User: The target is the lineage-specific thermal regulator protein: MPPSGDAPRVDVLPGTLEIIVLRVLATMGAQHAYGVAARIEQAADDAIRLNQGTLYPALVRLEQKGWIKGTWQTTENNREAKYYAITKAGTRGLAEQSEWWQRSAALVNRLLTDDAQ

The starting nanobody, numbered sequentially like the target, is: QVQLVESGGGLVQAGGTLKLSCAASGSISSFGIMAWYRQAPGKQRELVASILSEGDTKYADSVKGRFTISKDNAENTLYLRMNSLKPEDTAVYYCKATEYGDDGNVDYWGQGTQVTVSS

Modelled complex:
């Protein structure tokens, strides 16, 4: 039996999960929480193991901002699930957050390389 | 508790084709993601291909264009069609499925099937 563990886990950086969730919903269309989690883990080649305690609060915060909208629908398994879709405000929020992330990452990279002593 | 059983491995000459199957003891429509991994002797296990419940697939660079992952929800079976096989593809191939839940996610693994590609 192969071990139950996969490649070493990589934690999602603080403040980035909402951006990632928005990108997933923009790309895939409306999804329930498990579909969002599965897509993130696929994109990361199974290197990210999402904690439900982290994903659900991010969905709640995005919905409270009006950046996603949840509606209850029946899944393929004939169960009720809340499906989330990105809104026009969320599309603008994704663009703003992506730009902020790019600036922040560039700053960090510059500081890490410029201060090599 | 779901059991996964791989089959379809064997010995094949380079350039040949194999189709692996992974039969599940229960419905596969509830898995958020299913995947094939492989492990060659002395190497770490590596991801070969994955498929989402919605059908979106992803492949390791080393197998793109040669391997195809698919599933059949009616037969509760995951497949890996392997074309243009190379000796470097020699490994034990494992099926993985992930069930997402509010109490935590559960990974299921098969016991593996051997694929040997001779030159």

Expert: All structures and binding effects discussed here are computed predictions, and none is a measurement.

User: What happens with S50A, G101A, D102S and D107S?

Expert: The design comes out far behind the start in the prediction. Originally, S50 in CDR2 hydrogen-bonds to the target's Q42. In CDR3, the G101 backbone bonds to target Q52, D102 bonds to target Y34 and Y56, and D107 forms a salt bridge with target R49. The variant has no reliable pose. Removing a hydroxyl and both acidic groups plausibly costs too much polar pairing, but no single edit can be blamed.

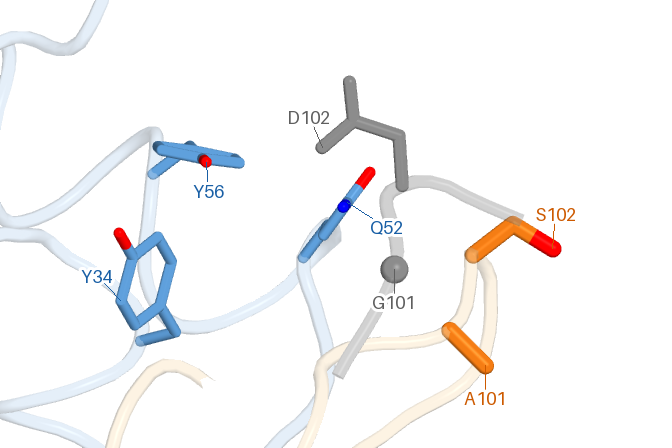
D102S and G101A beside target Y34, Q52 and Y56, with old side chains gray, new ones orange and target residues blue. These views use one predicted model apiece and draw its polar contacts as dashes; only those that persist from model to model count as bonds in the text.

User: What about S30D, K58N, Y100W and G101Y?

Expert: These are predicted to impair binding severely, and the model cannot place the nanobody with confidence. S30 has no lasting contact to lose, but K58 in CDR2 lies against target Q42, bonds to the A43 backbone and pairs with D45. Asparagine is shorter and uncharged. In CDR3, Y100 rests on target Y34, A37, A38 and E41, and enlarging both it and G101 may crowd the loop.

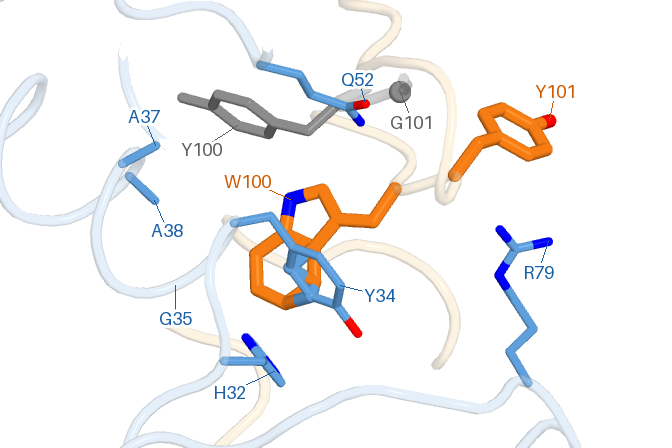
Y100W and G101Y with target residues including Y34, A37, A38 and Q52.

User: And E54D, K58H, Y100H and G101W?

Expert: The modelled interaction gets much weaker, with no dependable pose. E54 only grazes the target in the starting design. The likelier costs are that histidine lacks the reach and steady charge of K58, that it may not reproduce Y100's hydrogen bond to target E41, and that tryptophan adds great bulk where glycine has none.

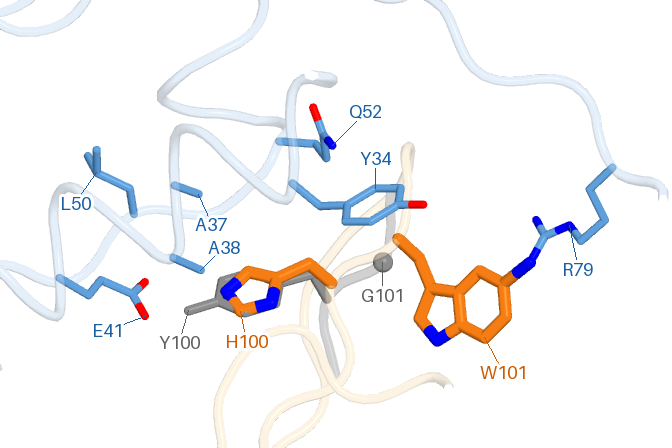
Y100H and G101W with target residues including Y34, A38, E41 and Q52.

User: How do S50T and D56Y fare?

Expert: This pair comes out ahead in the prediction and becomes the working design. T50 keeps serine's hydrogen bond to target Q42 and, with its extra methyl group, also packs against that residue. Binder position 56 keeps its backbone bond to Q42, while the new tyrosine lies against target R39. Added packing with the hydrogen bonds intact probably explains the gain, though either edit could be responsible.

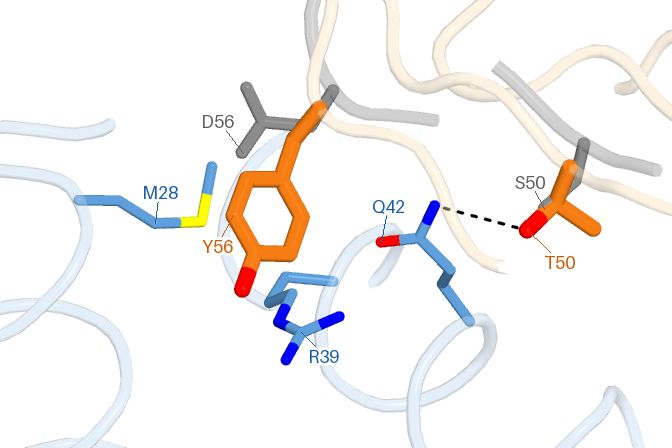
D56Y and S50T near target M28, R39 and Q42.

User: From there, what do I33V, I51V, Y100A and D102H do?

Expert: They put the design far behind in the prediction. No trustworthy pose emerges, so only the old contacts offer clues. I33 in CDR1 leans on target Q42, which I51 only brushes, and valine shortens both. Alanine removes the ring that covers target Y34, A37 and A38, and histidine may disturb D102's hydrogen bonds.

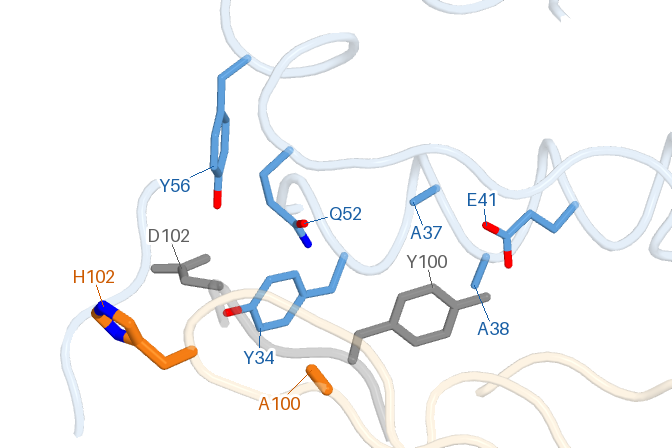
Y100A and D102H overlaid on the earlier pose, near target Y34, A37, A38 and E41.

User: What about Y56D with Y100K?

Expert: Predicted binding is much weaker. Binder D56 trades packing on target R39 for a salt bridge with it. K100 forms a salt bridge with target E41 and still touches Y34 and A38, but no longer A37. N105 gains a bond to E41, while D102 loses its backbone bond to target Y34 and its bond to target Y56. Exposed charge pairs compete with water, so they may be poor compensation for lost aromatic packing.

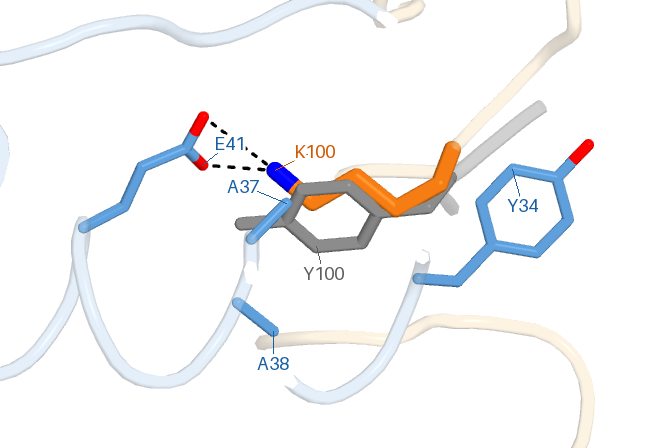
Y100K beside target Y34, A37, A38 and E41.

User: How does the set I33Q, L52Q, Y100M and G101L do?

Expert: It falls far behind in the prediction, and its placement is uncertain. In the working design, L52 in CDR2 nestles against target M28, A38, R39 and Q42. Glutamine there and at binder position 33 puts polar groups where hydrocarbon does the packing. Methionine cannot supply Y100's hydroxyl, and leucine may restrict the loop at G101.

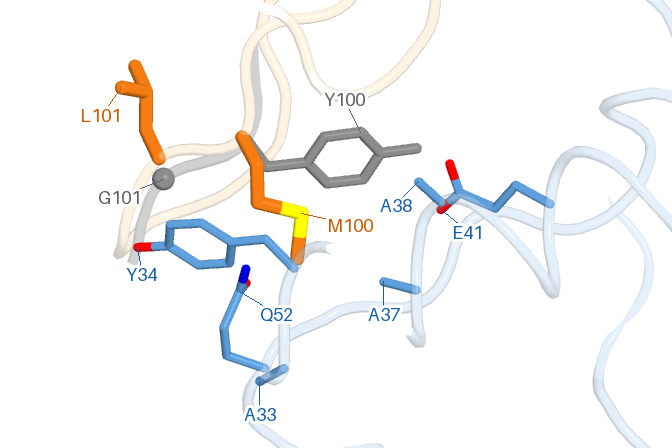
Y100M and G101L overlaid on the earlier pose, near target Y34, A38, E41 and Q52.

User: And L52S, Y56M, T57Y and G101S?

Expert: The modelled interaction weakens greatly, and no convincing pose is found. Serine is probably too small to fill L52's place, methionine replaces the ring on target R39, and tyrosine adds bulk where T57 only skims target Q42. Even a small residue at 101 could cost backbone freedom that glycine provides.

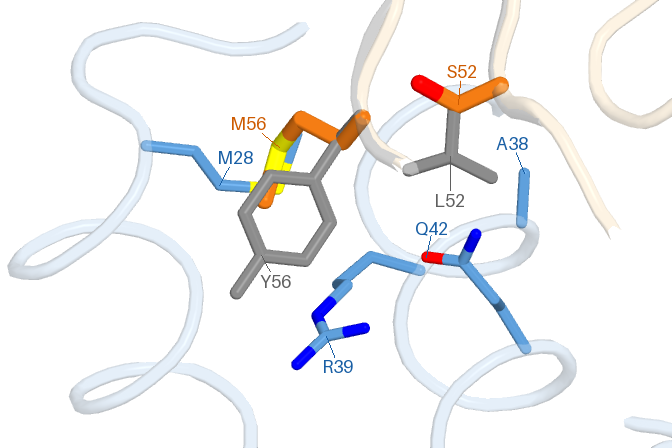
L52S and Y56M overlaid on the earlier pose, near target M28, A38, R39 and Q42.

User: What happens with I33V and Y100M?

Expert: Together they are predicted to impair binding heavily, again without a reliable pose. Both new residues are hydrophobic, so that property alone seems insufficient. Valine has less reach toward target Q42, and methionine offers neither a flat ring for target Y34 nor a hydroxyl for E41. Their shares of the loss cannot be separated.

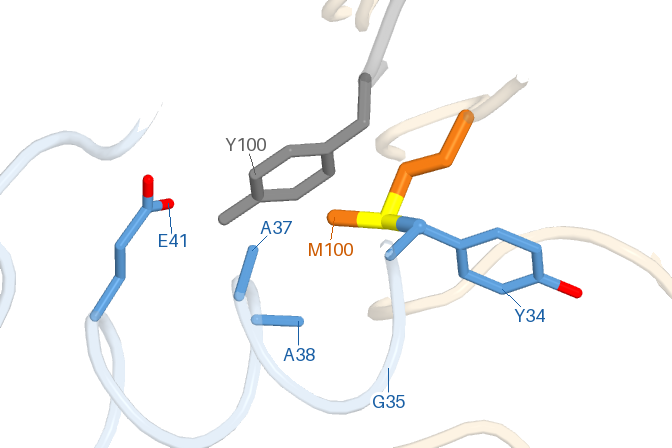
Y100M near target Y34, G35, A37, A38 and E41.

User: What about E54N, Y56G, Y100W and G104D?

Expert: The prediction is about level, so the working design stays. W100 gives up target A38 and E41, but keeps Y34 and A37, spreads onto A33, N51, Q52, L55 and Y56, and bonds to the L50 backbone. Binder G56 loses the packing on target R39 but retains the backbone bond to Q42, while N54 and D104 make only glancing contact.

D102 loses its bonds to target Y34 and Y56, but the backbones of binder G32 and T98 now bond to Y34, and I33 reaches target E41. Gains and losses appear to cancel. Tryptophan can evidently fit at 100, so its earlier poor showing may stem from the accompanying edits.

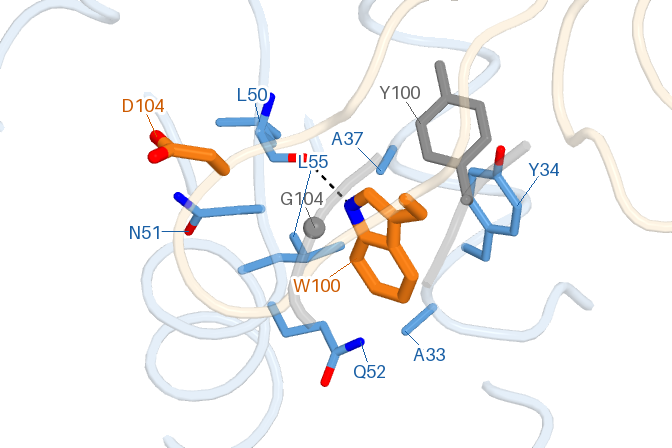
Y100W and G104D with target residues including Y34, A37, L50, N51 and Q52.

User: How about G32W, Y100V, D102N and D107L?

Expert: This design comes out far behind in the prediction, with no well-defined pose. G32 sits at the edge of target A38, where tryptophan may not fit. Valine removes Y100's ring, asparagine removes D102's charge, and leucine cannot maintain D107's salt bridge with target R49.

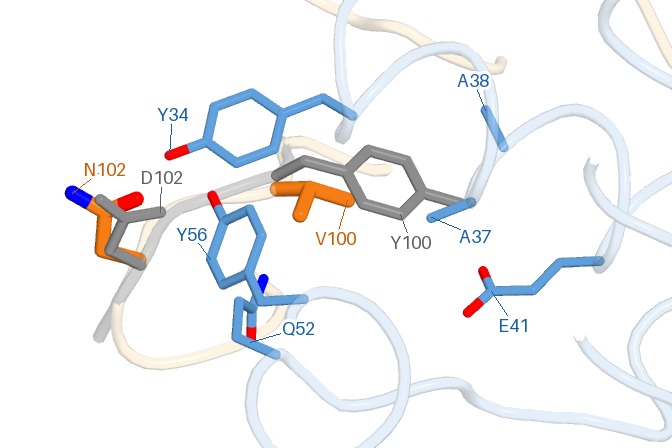
Y100V and D102N overlaid on the earlier pose, near target Y34, A38, E41 and Y56.

User: What do T50S, E54D, Y56D and T98I do?

Expert: They make the modelled interaction much weaker and leave the pose unresolved. Reverting binder positions 50 and 56 removes the groups that add packing on target Q42 and R39. Yet the start has a defined pose with those same residues, so E54D or T98I probably contributes. E54 and T98 make only marginal contact, which does not explain so large a loss.

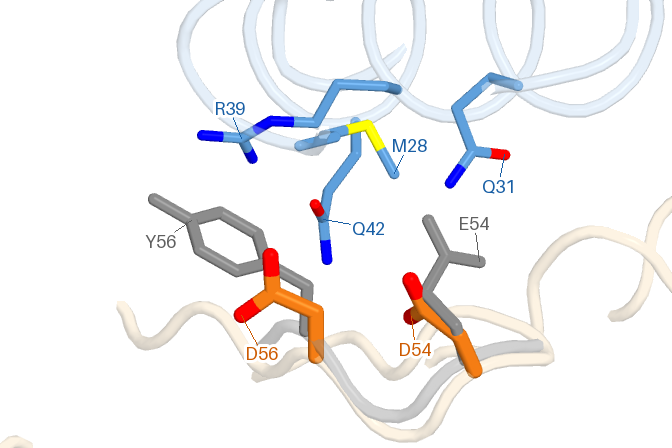
Y56D and E54D near target M28, Q31, R39 and Q42.

User: And Y56F, K58E, T98I and N105G?

Expert: A large drop in binding is predicted, with no credible pose. Phenylalanine keeps the ring that meets target R39, and T98 and N105 touch the target only lightly. K58E is the clearest suspect, since it turns the partner of target D45 into a like charge, but it is not tested alone.

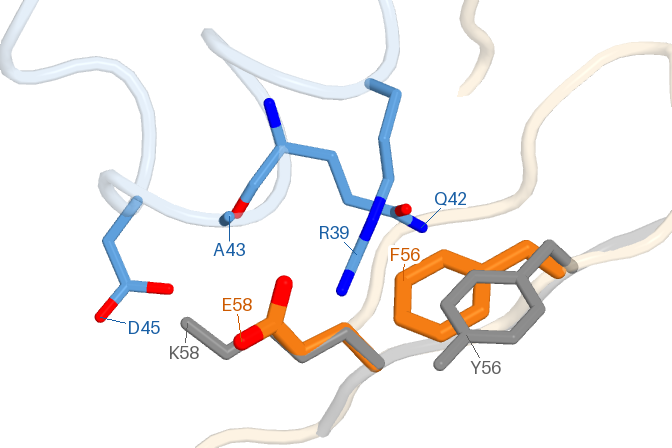
Y56F and K58E overlaid on the earlier pose, near target R39, Q42, A43 and D45.

User: What about D102F with N105L?

Expert: The pair lands far behind in the prediction and cannot be placed confidently. Phenylalanine cannot make D102's side-chain hydrogen bonds in the region of target Y34 and Y56. N105 hovers near target E41, R49, L50 and Q52, a mostly polar neighbourhood that may not accommodate something as large as leucine.

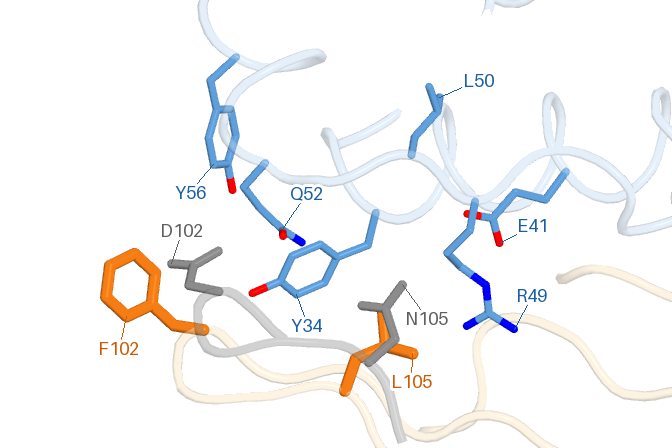
D102F and N105L overlaid on the earlier pose, near target Y34, R49, Q52 and Y56.

User: How do K96R, T98M, Y100F and G101A fare?

Expert: They are predicted to impair binding greatly, and the nanobody adopts a different pose. K96 in CDR3 normally pairs with target D46, whereas R96 and M98 make no lasting contact. F100, lacking the hydroxyl that bonds to target E41, sits on H32, Y34 and G35, and A101 meets target R79. Mostly conservative edits can apparently add up to a displaced interface.

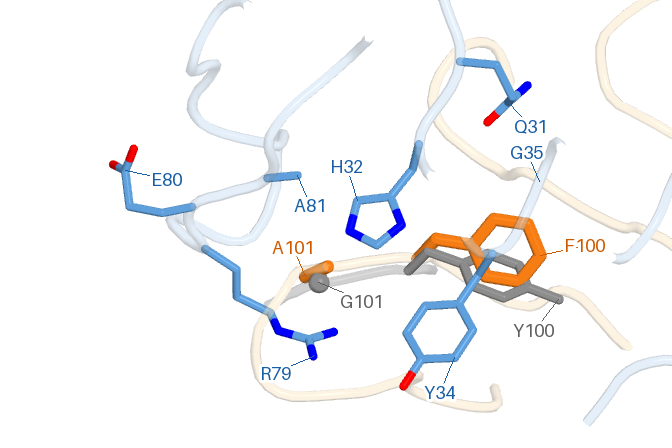
Y100F and G101A with the two binders superimposed, near target H32, Y34, G35 and R79.

User: What happens with G32N, I33L, N105A and V106R?

Expert: The modelled interaction gets stronger, and this becomes the working design. L33 packs against target E41 as well as Q42, and A105 settles against target R49, which asparagine only brushes. N32 lightly touches target Y34 and A38, and R106 has no steady contact. Meanwhile, Y100 stops packing on E41 and D102 loses its bond to target Y56. A closer fit at binder positions 33 and 105 may outweigh those losses, although no edit is isolated.

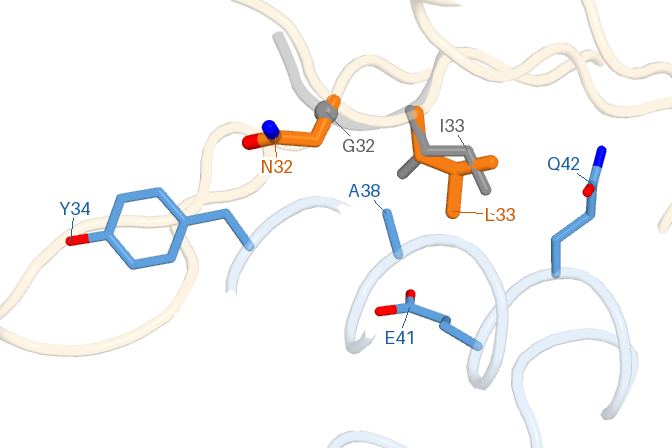
I33L and G32N near target Y34, A38, E41 and Q42.

User: From there, what about L33I, I51N, L52D and Y56N?

Expert: The design comes out far behind in the prediction, without a dependable pose. Aspartate puts a charge into L52's packing site on target M28, A38, R39 and Q42, and isoleucine may give up L33's contact with E41. I51 scarcely meets the target, though asparagine could unsettle CDR2. Binder Y56 now contributes only its backbone bond to Q42, which asparagine could in principle keep.

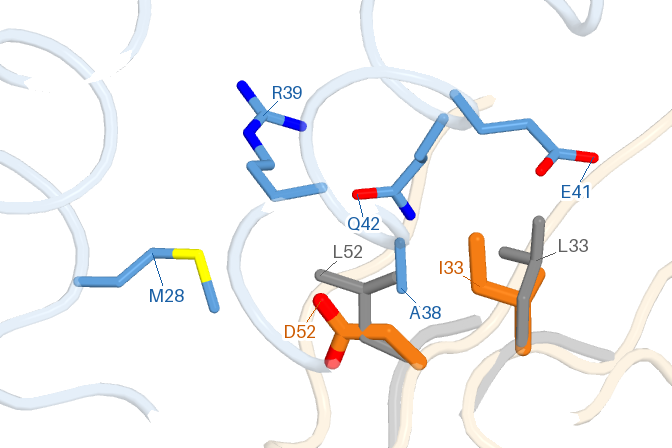
L52D and L33I overlaid on the earlier pose, near target M28, A38, R39, E41 and Q42.

User: Which design is best overall?

Expert: The one carrying S50T and D56Y together with G32N, I33L, N105A and V106R. It has a confidently modelled interface and is far ahead of the start in predicted binding: QVQLVESGGGLVQAGGTLKLSCAASGSISSFNLMAWYRQAPGKQRELVATILSEGYTKYADSVKGRFTISKDNAENTLYLRMNSLKPEDTAVYYCKATEYGDDGARDYWGQGTQVTVSS

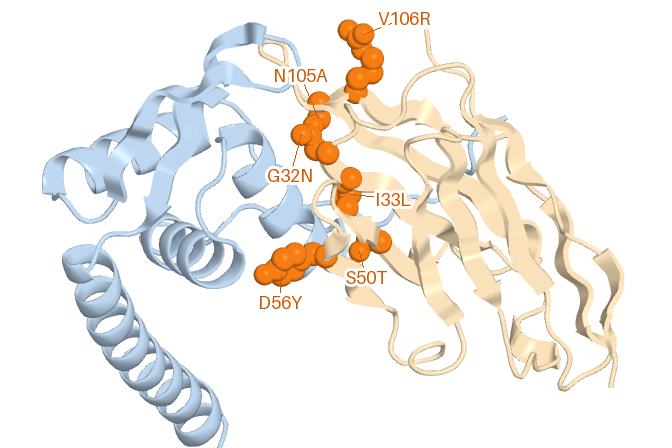
The final complex, with the target pale blue, the binder pale orange and side chains that differ from the start as orange spheres.

User: What does this target want from a binder?

Expert: The predictions favor close packing around target Q42 with its hydrogen bonds preserved. Binder L33 and L52 supply hydrocarbon surface, T50 offers a hydroxyl and a methyl, and position 56 bonds through its backbone, with its side chain apparently less critical. Nearby, binder E54 packs on target M28 and bonds to Q31.

In CDR3, they favor a large aromatic at 100 against target Y34 and A37, either tyrosine bonding to E41 or, in one context, tryptophan. Beside it go glycine at 101, aspartate at 102 for target Y34, and alanine at 105 against target R49.

Complementary charges complete the modelled interface: binder K58 with target D45, K96 with D46, D107 with R49, and R45 with D6. The framework also contributes, with binder Y37 bonding to target D46, L47 resting on D45, and Y94 and W109 packing on the target's N-terminal prolines.

Because edits always come in groups, the cautions are inferences. The predictions argue against replacing G101, K58 or D102, putting a non-aromatic residue at 100, making L52 small or polar, and trading aromatic packing for new salt bridges.